# Reading a nanobody interface, edit by edit

How does a binder cover a greasy patch that has charged residues along its edges? That is the problem posed by a helical face and neighboring strands of the polymerase nucleotidyl transferase domain-containing protein from a Campylobacteraceae bacterium. Every structure and binding outcome here comes from computation, not experiment.

Target sequence: MIQLDEIMTQLQKHKEILHDRYSVKKIGVFGSYARGTATSESDIDFYVIFEEKTVDNITGLWIYLEELFQRKVDLIHYHQRLREGLKREIEKEIVYG

Starting nanobody: QVQLVESGGGLVQAGGSLRLSCAASGSISNIMAEGWYRQAPGKQRELVATIIRRNFLLYADSVKGRFTISRDNAKNTVYLQMNSLKPEDTAVYYCRHLILERGILHDYWGQGTQVTVSS

Computed backbone of the complex, before any changes:
Amino acid sequence: MIQLDEIMTQLQKHKEILHDRYSVKKIGVFGSYARGTATSESDIDFYVIFEEKTVDNITGLWIYLEELFQRKVDLIHYHQRLREGLKREIEKEIVYG
Amino acid sequence: QVQLVESGGGLVQAGGSLRLSCAASGSISNIMAEGWYRQAPGKQRELVATIIRRNFLLYADSVKGRFTISRDNAKNTVYLQMNSLKPEDTAVYYCRHLILERGILHDYWGQGTQVTVSS
Repeated sequence: MIQLDEIMTQLQKHKEILHDRYSVKKIGVFGSYARGTATSESDIDFYVIFEEKTVDNITGLWIYLEELFQRKVDLIHYHQRLREGLKREIEKEIVYG
Repeated sequence: QVQLVESGGGLVQAGGSLRLSCAASGSISNIMAEGWYRQAPGKQRELVATIIRRNFLLYADSVKGRFTISRDNAKNTVYLQMNSLKPEDTAVYYCRHLILERGILHDYWGQGTQVTVSS
């Protein structure tokens, strides 16, 4: 039901909250929603860069996004050992908010 | 109520291995995060490794490549495999669960297990 452009609109609308409350520096959408192949049962895949990666920031963001979009989300965070195949997939299709 | 029981700590020589276990029991509903923290004498408690939402893994930089967190869903048990142990890994290791219940995050901690790494 929800489309990529609505997801991106909501990310922009909530950008200050994501930064100030959950330490989000940058967030983007990849996967089926970015490719245009999502179904009503698809998780929204987010790629997140945090200024401070803590359990509380990550869990809080996860709960917030699932409440905001009323569906399951999957969070991938930046780290230096990100698998090469997943990294290439993200780089090819990511849409940053 | 949720109860967390750690086991597997002990004394080990540098370069050795230990496996910590944290068994969770009680009214377990929506686990948002489960994992391990440690506290050395005179220092603040610090993150070691956590599983968030069953598949998001977060490790402290100091343990990456040496420690592995995993879980057994059937037993509600989270494990910390600690390889290539160093004296600076000496600490009390605490299990932590964040559980979402009726819109409130509840923070549960175990009583801790001592890990001592001799040089």

Numbering runs sequentially along each chain, without an antibody scheme. At the start, the binder's Met32 (CDR1), Leu100 and Leu105 (CDR3) cover target Ile63. In CDR2, Thr50 meets target Val55, while Ile52, Arg53 and Phe56 gather around target Trp62. Salt bridges link binder Arg53 to target Glu66 and binder Arg96 to target Asp56.

All edits are to the binder. Each variant is built on and compared with the reference, the best design so far.

## Variant 1

Q: What does R53L/F56G, in CDR2, do to the starting design?

A: It is predicted to bind more weakly. Binder Leu53 still lies against target Trp62 but cannot bridge to Glu66. Binder Gly56 gives up the phenyl ring that covered target Ile58, Trp62, Leu75 and His77. Either loss could explain the decline.

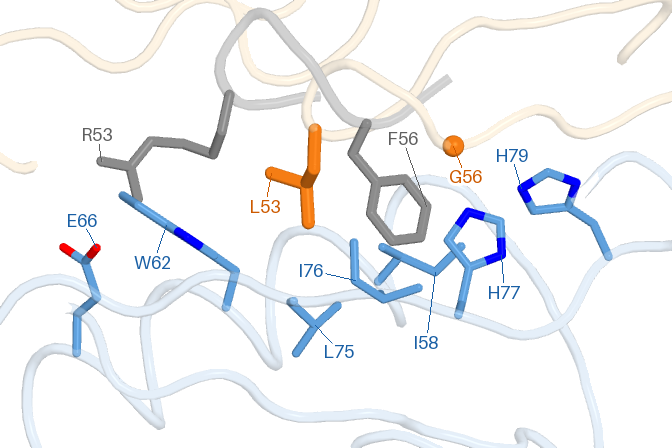
R53L/F56G near target Trp62, Glu66 and His77, with old side chains gray, new ones orange and target residues blue. The close-ups each come from a single predicted structure, whose polar contacts are dashed; only those that persist from model to model count as bonds in the text.

## Variant 2

Q: How does the CDR2 pair I52Q/F56V fare?

A: It scores far below the reference. No reliable pose emerges, so its contacts are unknown. Binder Ile52 and Phe56 both cover target Ile58 and Trp62, and making one polar while shortening the other probably undermines that hydrophobic cluster.

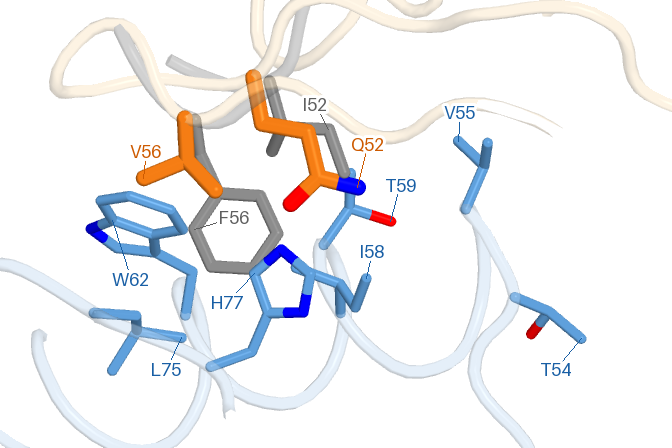
I52Q/F56V laid onto the reference pose, near target Ile58, Thr59 and Trp62.

## Variant 3

Q: What follows from L58I in CDR2 with L98Y in CDR3?

A: The predicted effect is negative. Both leucines only graze the target. Their replacements do more: binder Ile58 packs against target Ile58, and binder Tyr98 meets target Val55 and hydrogen-bonds to Asp56. However, binder Arg96 loses its salt bridge to that aspartate, which may outweigh the gains.

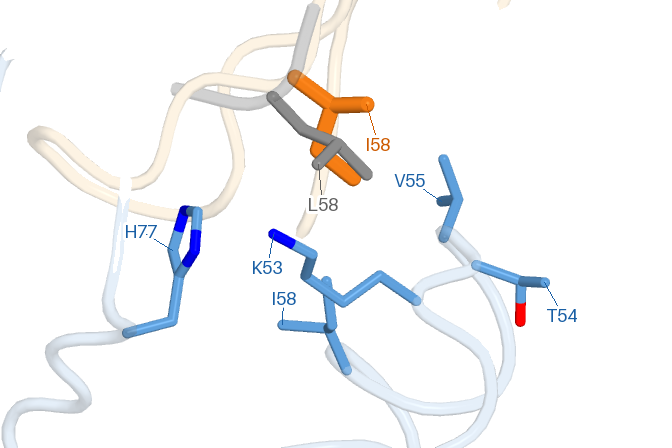
L58I beside target Thr54, Val55 and Ile58.

## Variant 4

Q: How does T50S/L105N, spanning CDR2 and CDR3, compare?

A: It is predicted to bind more tightly and becomes the reference. Binder Ser50, one methyl group smaller, only brushes target Val55, and binder Ile52 trades contact with target Thr59 for Val55. Binder Asn105 keeps the contact with target Ile63. Extra room near Val55 may help the surfaces settle, though neither edit is tested alone.

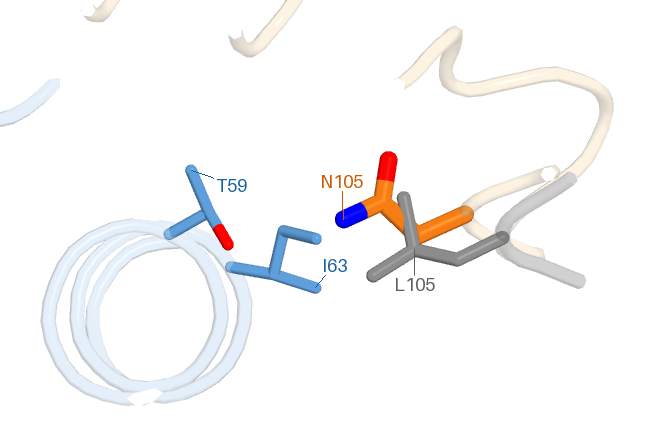
L105N beside target Thr59 and Ile63.

## Variant 5

Q: What happens with R53L in CDR2 and L98Y in CDR3?

A: Predicted binding is weaker. Binder Leu53 packs against target Trp62 and Leu75 and removes a positive charge near Lys72, but forfeits the Glu66 bridge. Binder Tyr98 meets target Thr59 as leucine does. The binder also loses Arg96's bridge and the grip of Ile52 and Phe56 on target Trp62, probably too much for the gains to repay.

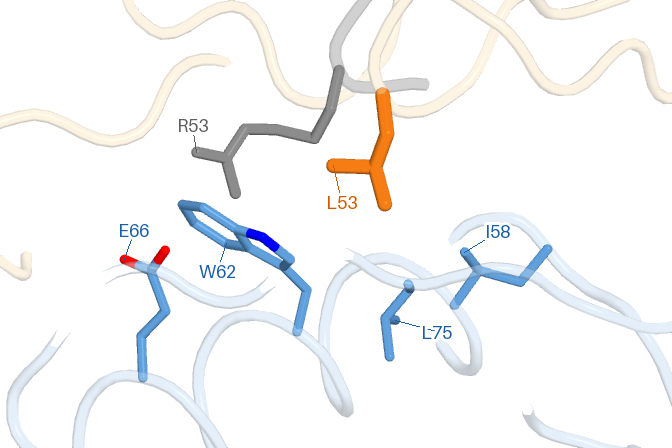
R53L near target Trp62, Glu66 and Leu75.

## Variant 6

Q: Where does M32V/S50W/L58V, across CDR1 and CDR2, land?

A: It scores far below the reference. Binder Trp50 packs against target Val55 and hydrogen-bonds to Thr59. Binder Val32 no longer reaches target Thr59, and binder Val58 shifts from target Lys53 and Thr54 to Val55. The binder's Leu100 and Asn105 both leave target Ile63, suggesting that the bulky indole disturbs the wider fit.

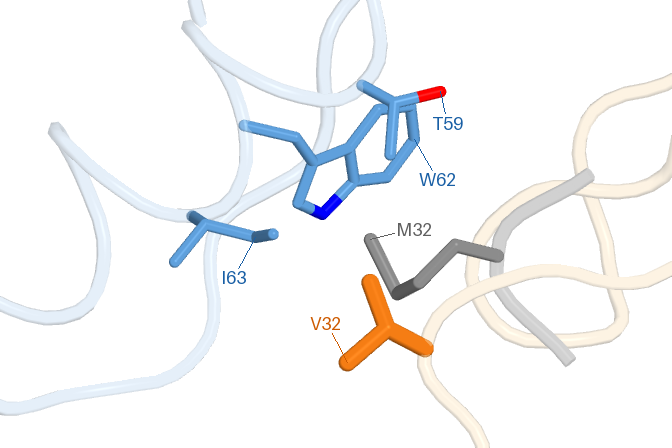
M32V near target Thr59, Trp62 and Ile63.

## Variant 7

Q: What do two arginines in CDR2, S50R/L58R, bring?

A: The predicted effect is strongly negative, and the model cannot place the binder with confidence. Long cations replace a small serine beside target Val55 and a leucine against target Lys53 and Thr54. Crowding and repulsion from the lysine are plausible causes.

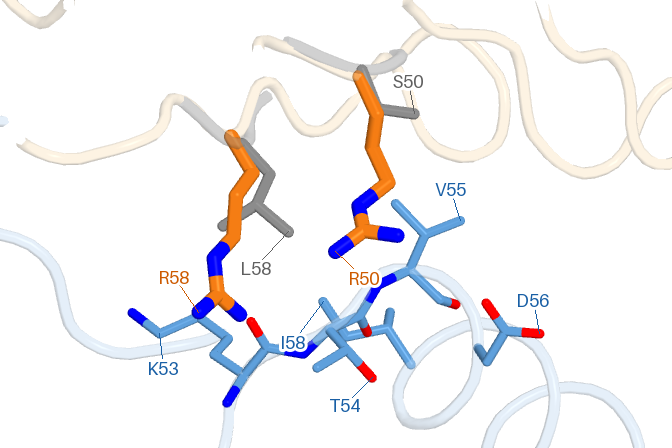
S50R/L58R laid onto the reference pose, near target Lys53, Thr54 and Val55.

## Variant 8

Q: How does R53H/F56Y/L98Y, in CDR2 and CDR3, perform?

A: It is predicted to bind much more weakly. Binder His53 reduces the bridge with target Glu66 to a hydrogen bond. Binder Tyr56 hydrogen-bonds to target His77 but leaves Ile58, and binder Tyr98 barely reaches target Thr59. Binder Arg54 also approaches the like-charged target Lys72. The new hydrogen bonds apparently cannot offset these costs.

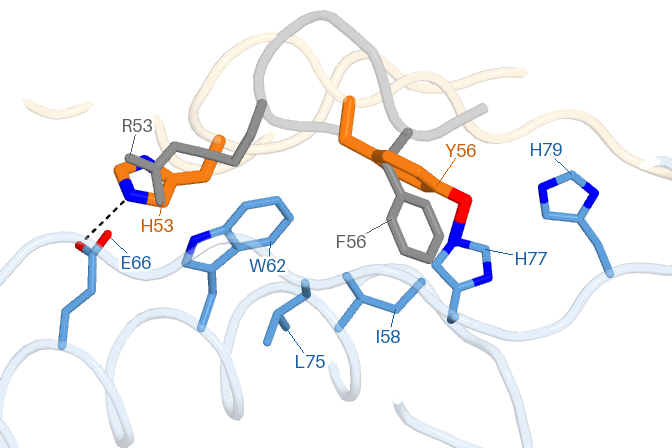
R53H/F56Y near target Trp62, Glu66 and His77.

## Variant 9

Q: What comes of M32I in CDR1 with S50T in CDR2?

A: The variant scores far below the reference. Binder Thr50 again presses on target Val55, and binder Ile52 moves back from target Val55 to Thr59. Binder Ile32 keeps target Thr59 but loses Ile63, as does binder Asn105. The restored methyl group and the shorter, branched side chain at 32 may both contribute.

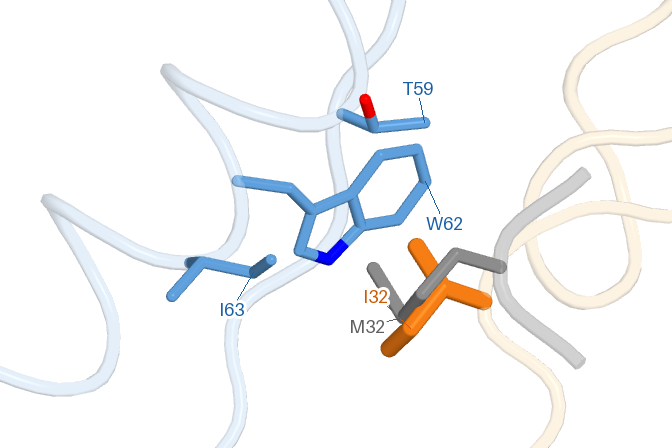
M32I near target Thr59, Trp62 and Ile63.

## Variant 10

Q: What is the effect of S50M/L58S in CDR2 plus L100I in CDR3?

A: Predicted binding is much weaker. Binder Met50 packs against target Val55, Ser58 loses leucine's hold on target Lys53 and Thr54, and Ile100 keeps target Ile63. Binder Arg54 gains a bridge to target Asp74, but binder Ile52 leaves target Trp62 and binder Phe56 leaves target Ile58. Loosening of that hydrophobic cluster may dominate.

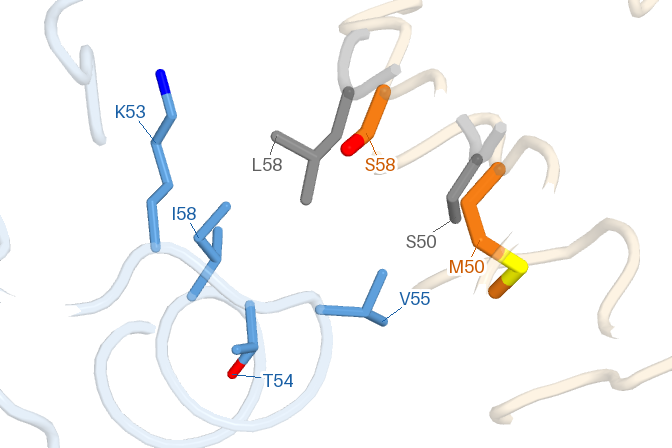
S50M/L58S near target Lys53, Thr54 and Val55.

## Variant 11

Q: How does M32Q/L57Y/D107E, one edit in each CDR, compare?

A: It scores above the reference and takes its place. Binder Gln32, unbranched near the backbone like methionine, still spans target Thr59 and Ile63. Binder Tyr57 loses a faint touch on target His77, and position 107 makes no lasting contact before or after. The contacts do not explain the gain.

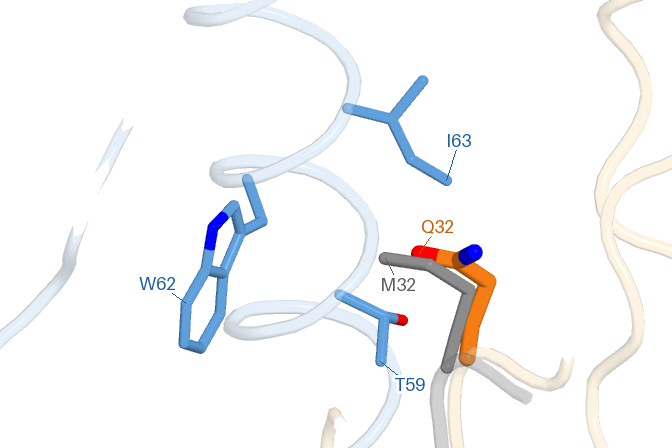
M32Q near target Thr59, Trp62 and Ile63.

## Variant 12

Q: What does R96K/L98H do in CDR3?

A: The predicted effect is negative. Binder Lys96 keeps the positive charge but hardly reaches target Asp56, so the bridge disappears. Binder His98 moves from target Thr59 to Val55 and hydrogen-bonds to Asp56, while binder Glu107 now lies near that like charge. Arginine's longer reach and broad guanidinium group probably suit the aspartate better.

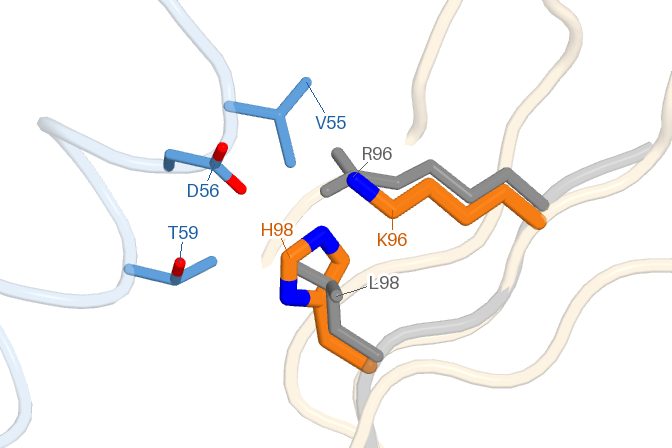
R96K/L98H near target Val55, Asp56 and Thr59.

## Variant 13

Q: How does the CDR2 pair S50M/L58W fare?

A: It scores far below the reference, with no trustworthy pose. Both side chains grow where the binder faces target Lys53, Thr54 and Val55. Overcrowding is a reasonable inference, despite their hydrophobic character.

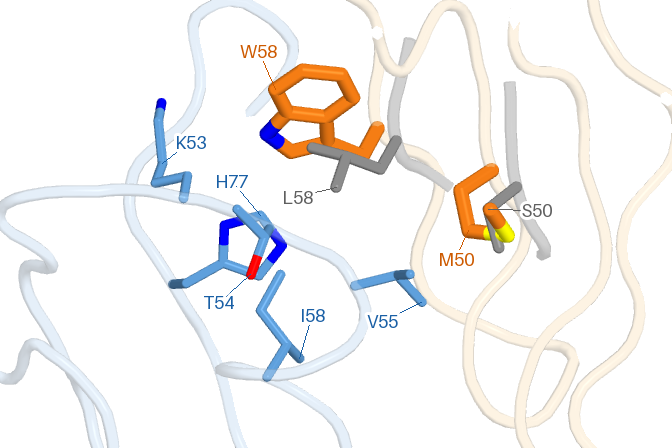
S50M/L58W near target Lys53, Thr54 and Val55.

## Variant 14

Q: What results from S50A/N55S, also in CDR2?

A: Predicted binding is about unchanged, and the reference stays. Binder Ala50 brushes target Val55 just as serine does. Binder Ser55 gains a faint touch on target Trp62, while binder Phe56 loses target Ile58. Small size seems to matter more at position 50 than the hydroxyl group.

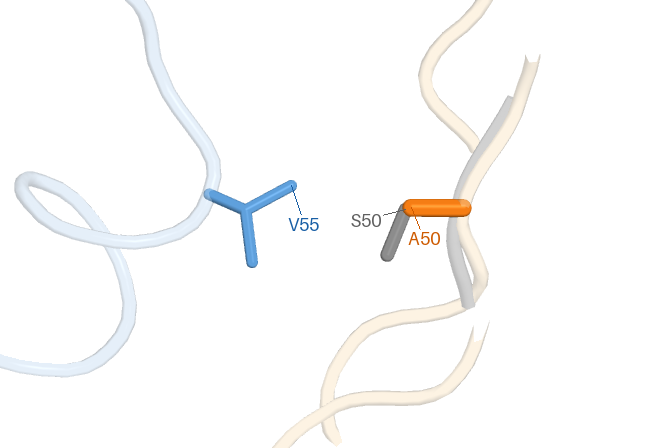
S50A beside target Val55.

## Variant 15

Q: Where does F56Y/Y57L, at adjacent CDR2 positions, land?

A: It scores level with the reference, which is retained. Binder Tyr56 only skims target Leu75 and His77, giving up phenylalanine's packing on Ile58 and Trp62. Binder position 57 has no lasting contact either way. These losses would suggest a decline, so the contacts do not account for the tie.

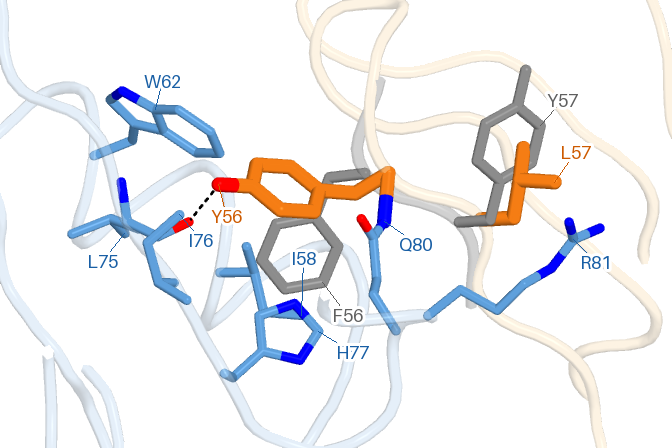
F56Y/Y57L near target Trp62, Leu75 and His77.

## Variant 16

Q: What happens with A33I in CDR1 and R53S/L58M in CDR2?

A: The variant is predicted to bind much more weakly and has no dependable pose. Binder Ile33 adds bulk where alanine just touches target Val55 and Thr59. Binder Ser53 cannot form the bridge to target Glu66, and Met58 replaces the leucine against target Lys53 and Thr54. Any of these could contribute.

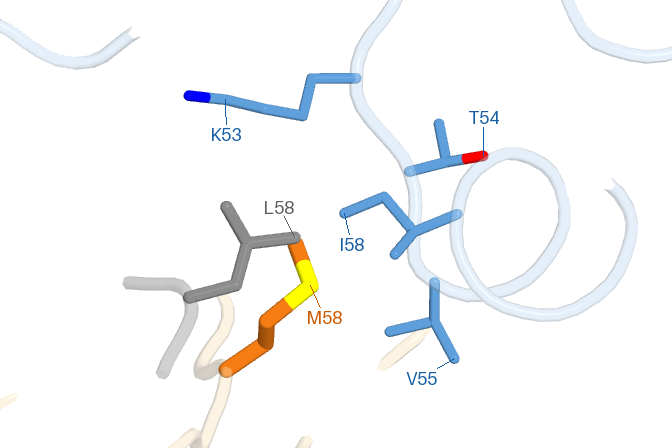
L58M near target Lys53, Thr54 and Val55.

## Variant 17

Q: How does R54E/F56M, in CDR2, compare?

A: It is predicted to bind more tightly and becomes the reference. Binder Met56 keeps target Ile58, Trp62 and His77 and adds Leu75, perhaps because its flexible chain follows the surface better than a rigid ring. Binder position 54 makes no lasting contact as either residue, although a negative charge might suit target Lys72. The two contributions cannot be separated.

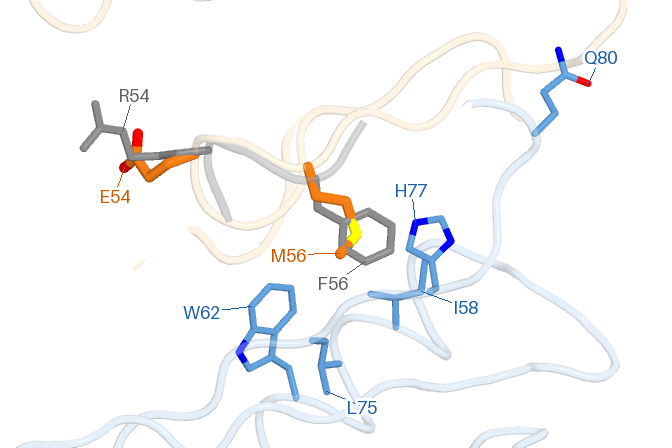
R54E/F56M near target Ile58, Trp62, Leu75 and His77.

## The final design

Variant 17 is the best overall, carrying T50S/L105N, M32Q/L57Y/D107E and R54E/F56M. It scores far above the starting design, with a confidently predicted interface. In that model, binder framework residue Leu47 packs against target Val55, and binder Asn105 hydrogen-bonds to target Thr59.

Final sequence: QVQLVESGGGLVQAGGSLRLSCAASGSISNIQAEGWYRQAPGKQRELVASIIRENMYLYADSVKGRFTISRDNAKNTVYLQMNSLKPEDTAVYYCRHLILERGINHEYWGQGTQVTVSS

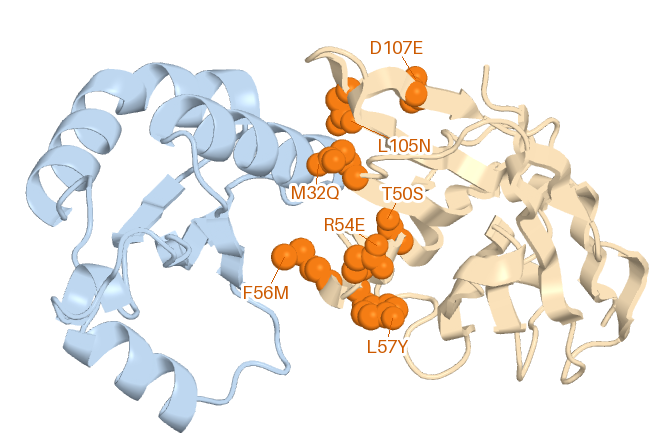
The final complex, with the target pale blue, the binder pale orange and side chains that differ from the start as orange spheres.

## What this target wants

The predictions favor hydrophobic cover over target Ile58, Trp62, Leu75 and His77, supplied by binder Ile52 and Met56, with phenylalanine also workable at 56. They favor arginine at binder positions 53 and 96, paired with target Glu66 and Asp56. Every variant that loses either bridge scores lower, even when it gains hydrogen bonds.

Along target Thr59 and Ile63, the predictions favor glutamine or methionine at binder position 32, supported by Leu98, Leu100 and Asn105. Binder position 50 does best with serine or alanine facing target Val55, and position 58 with leucine.

The changes to avoid are bulk at binder position 50, valine or isoleucine at 32, glycine or valine at 56, aromatic rings at 98, and replacing Leu58 or either bridging arginine. Because edits always come in groups, these preferences are patterns across variants rather than isolated effects.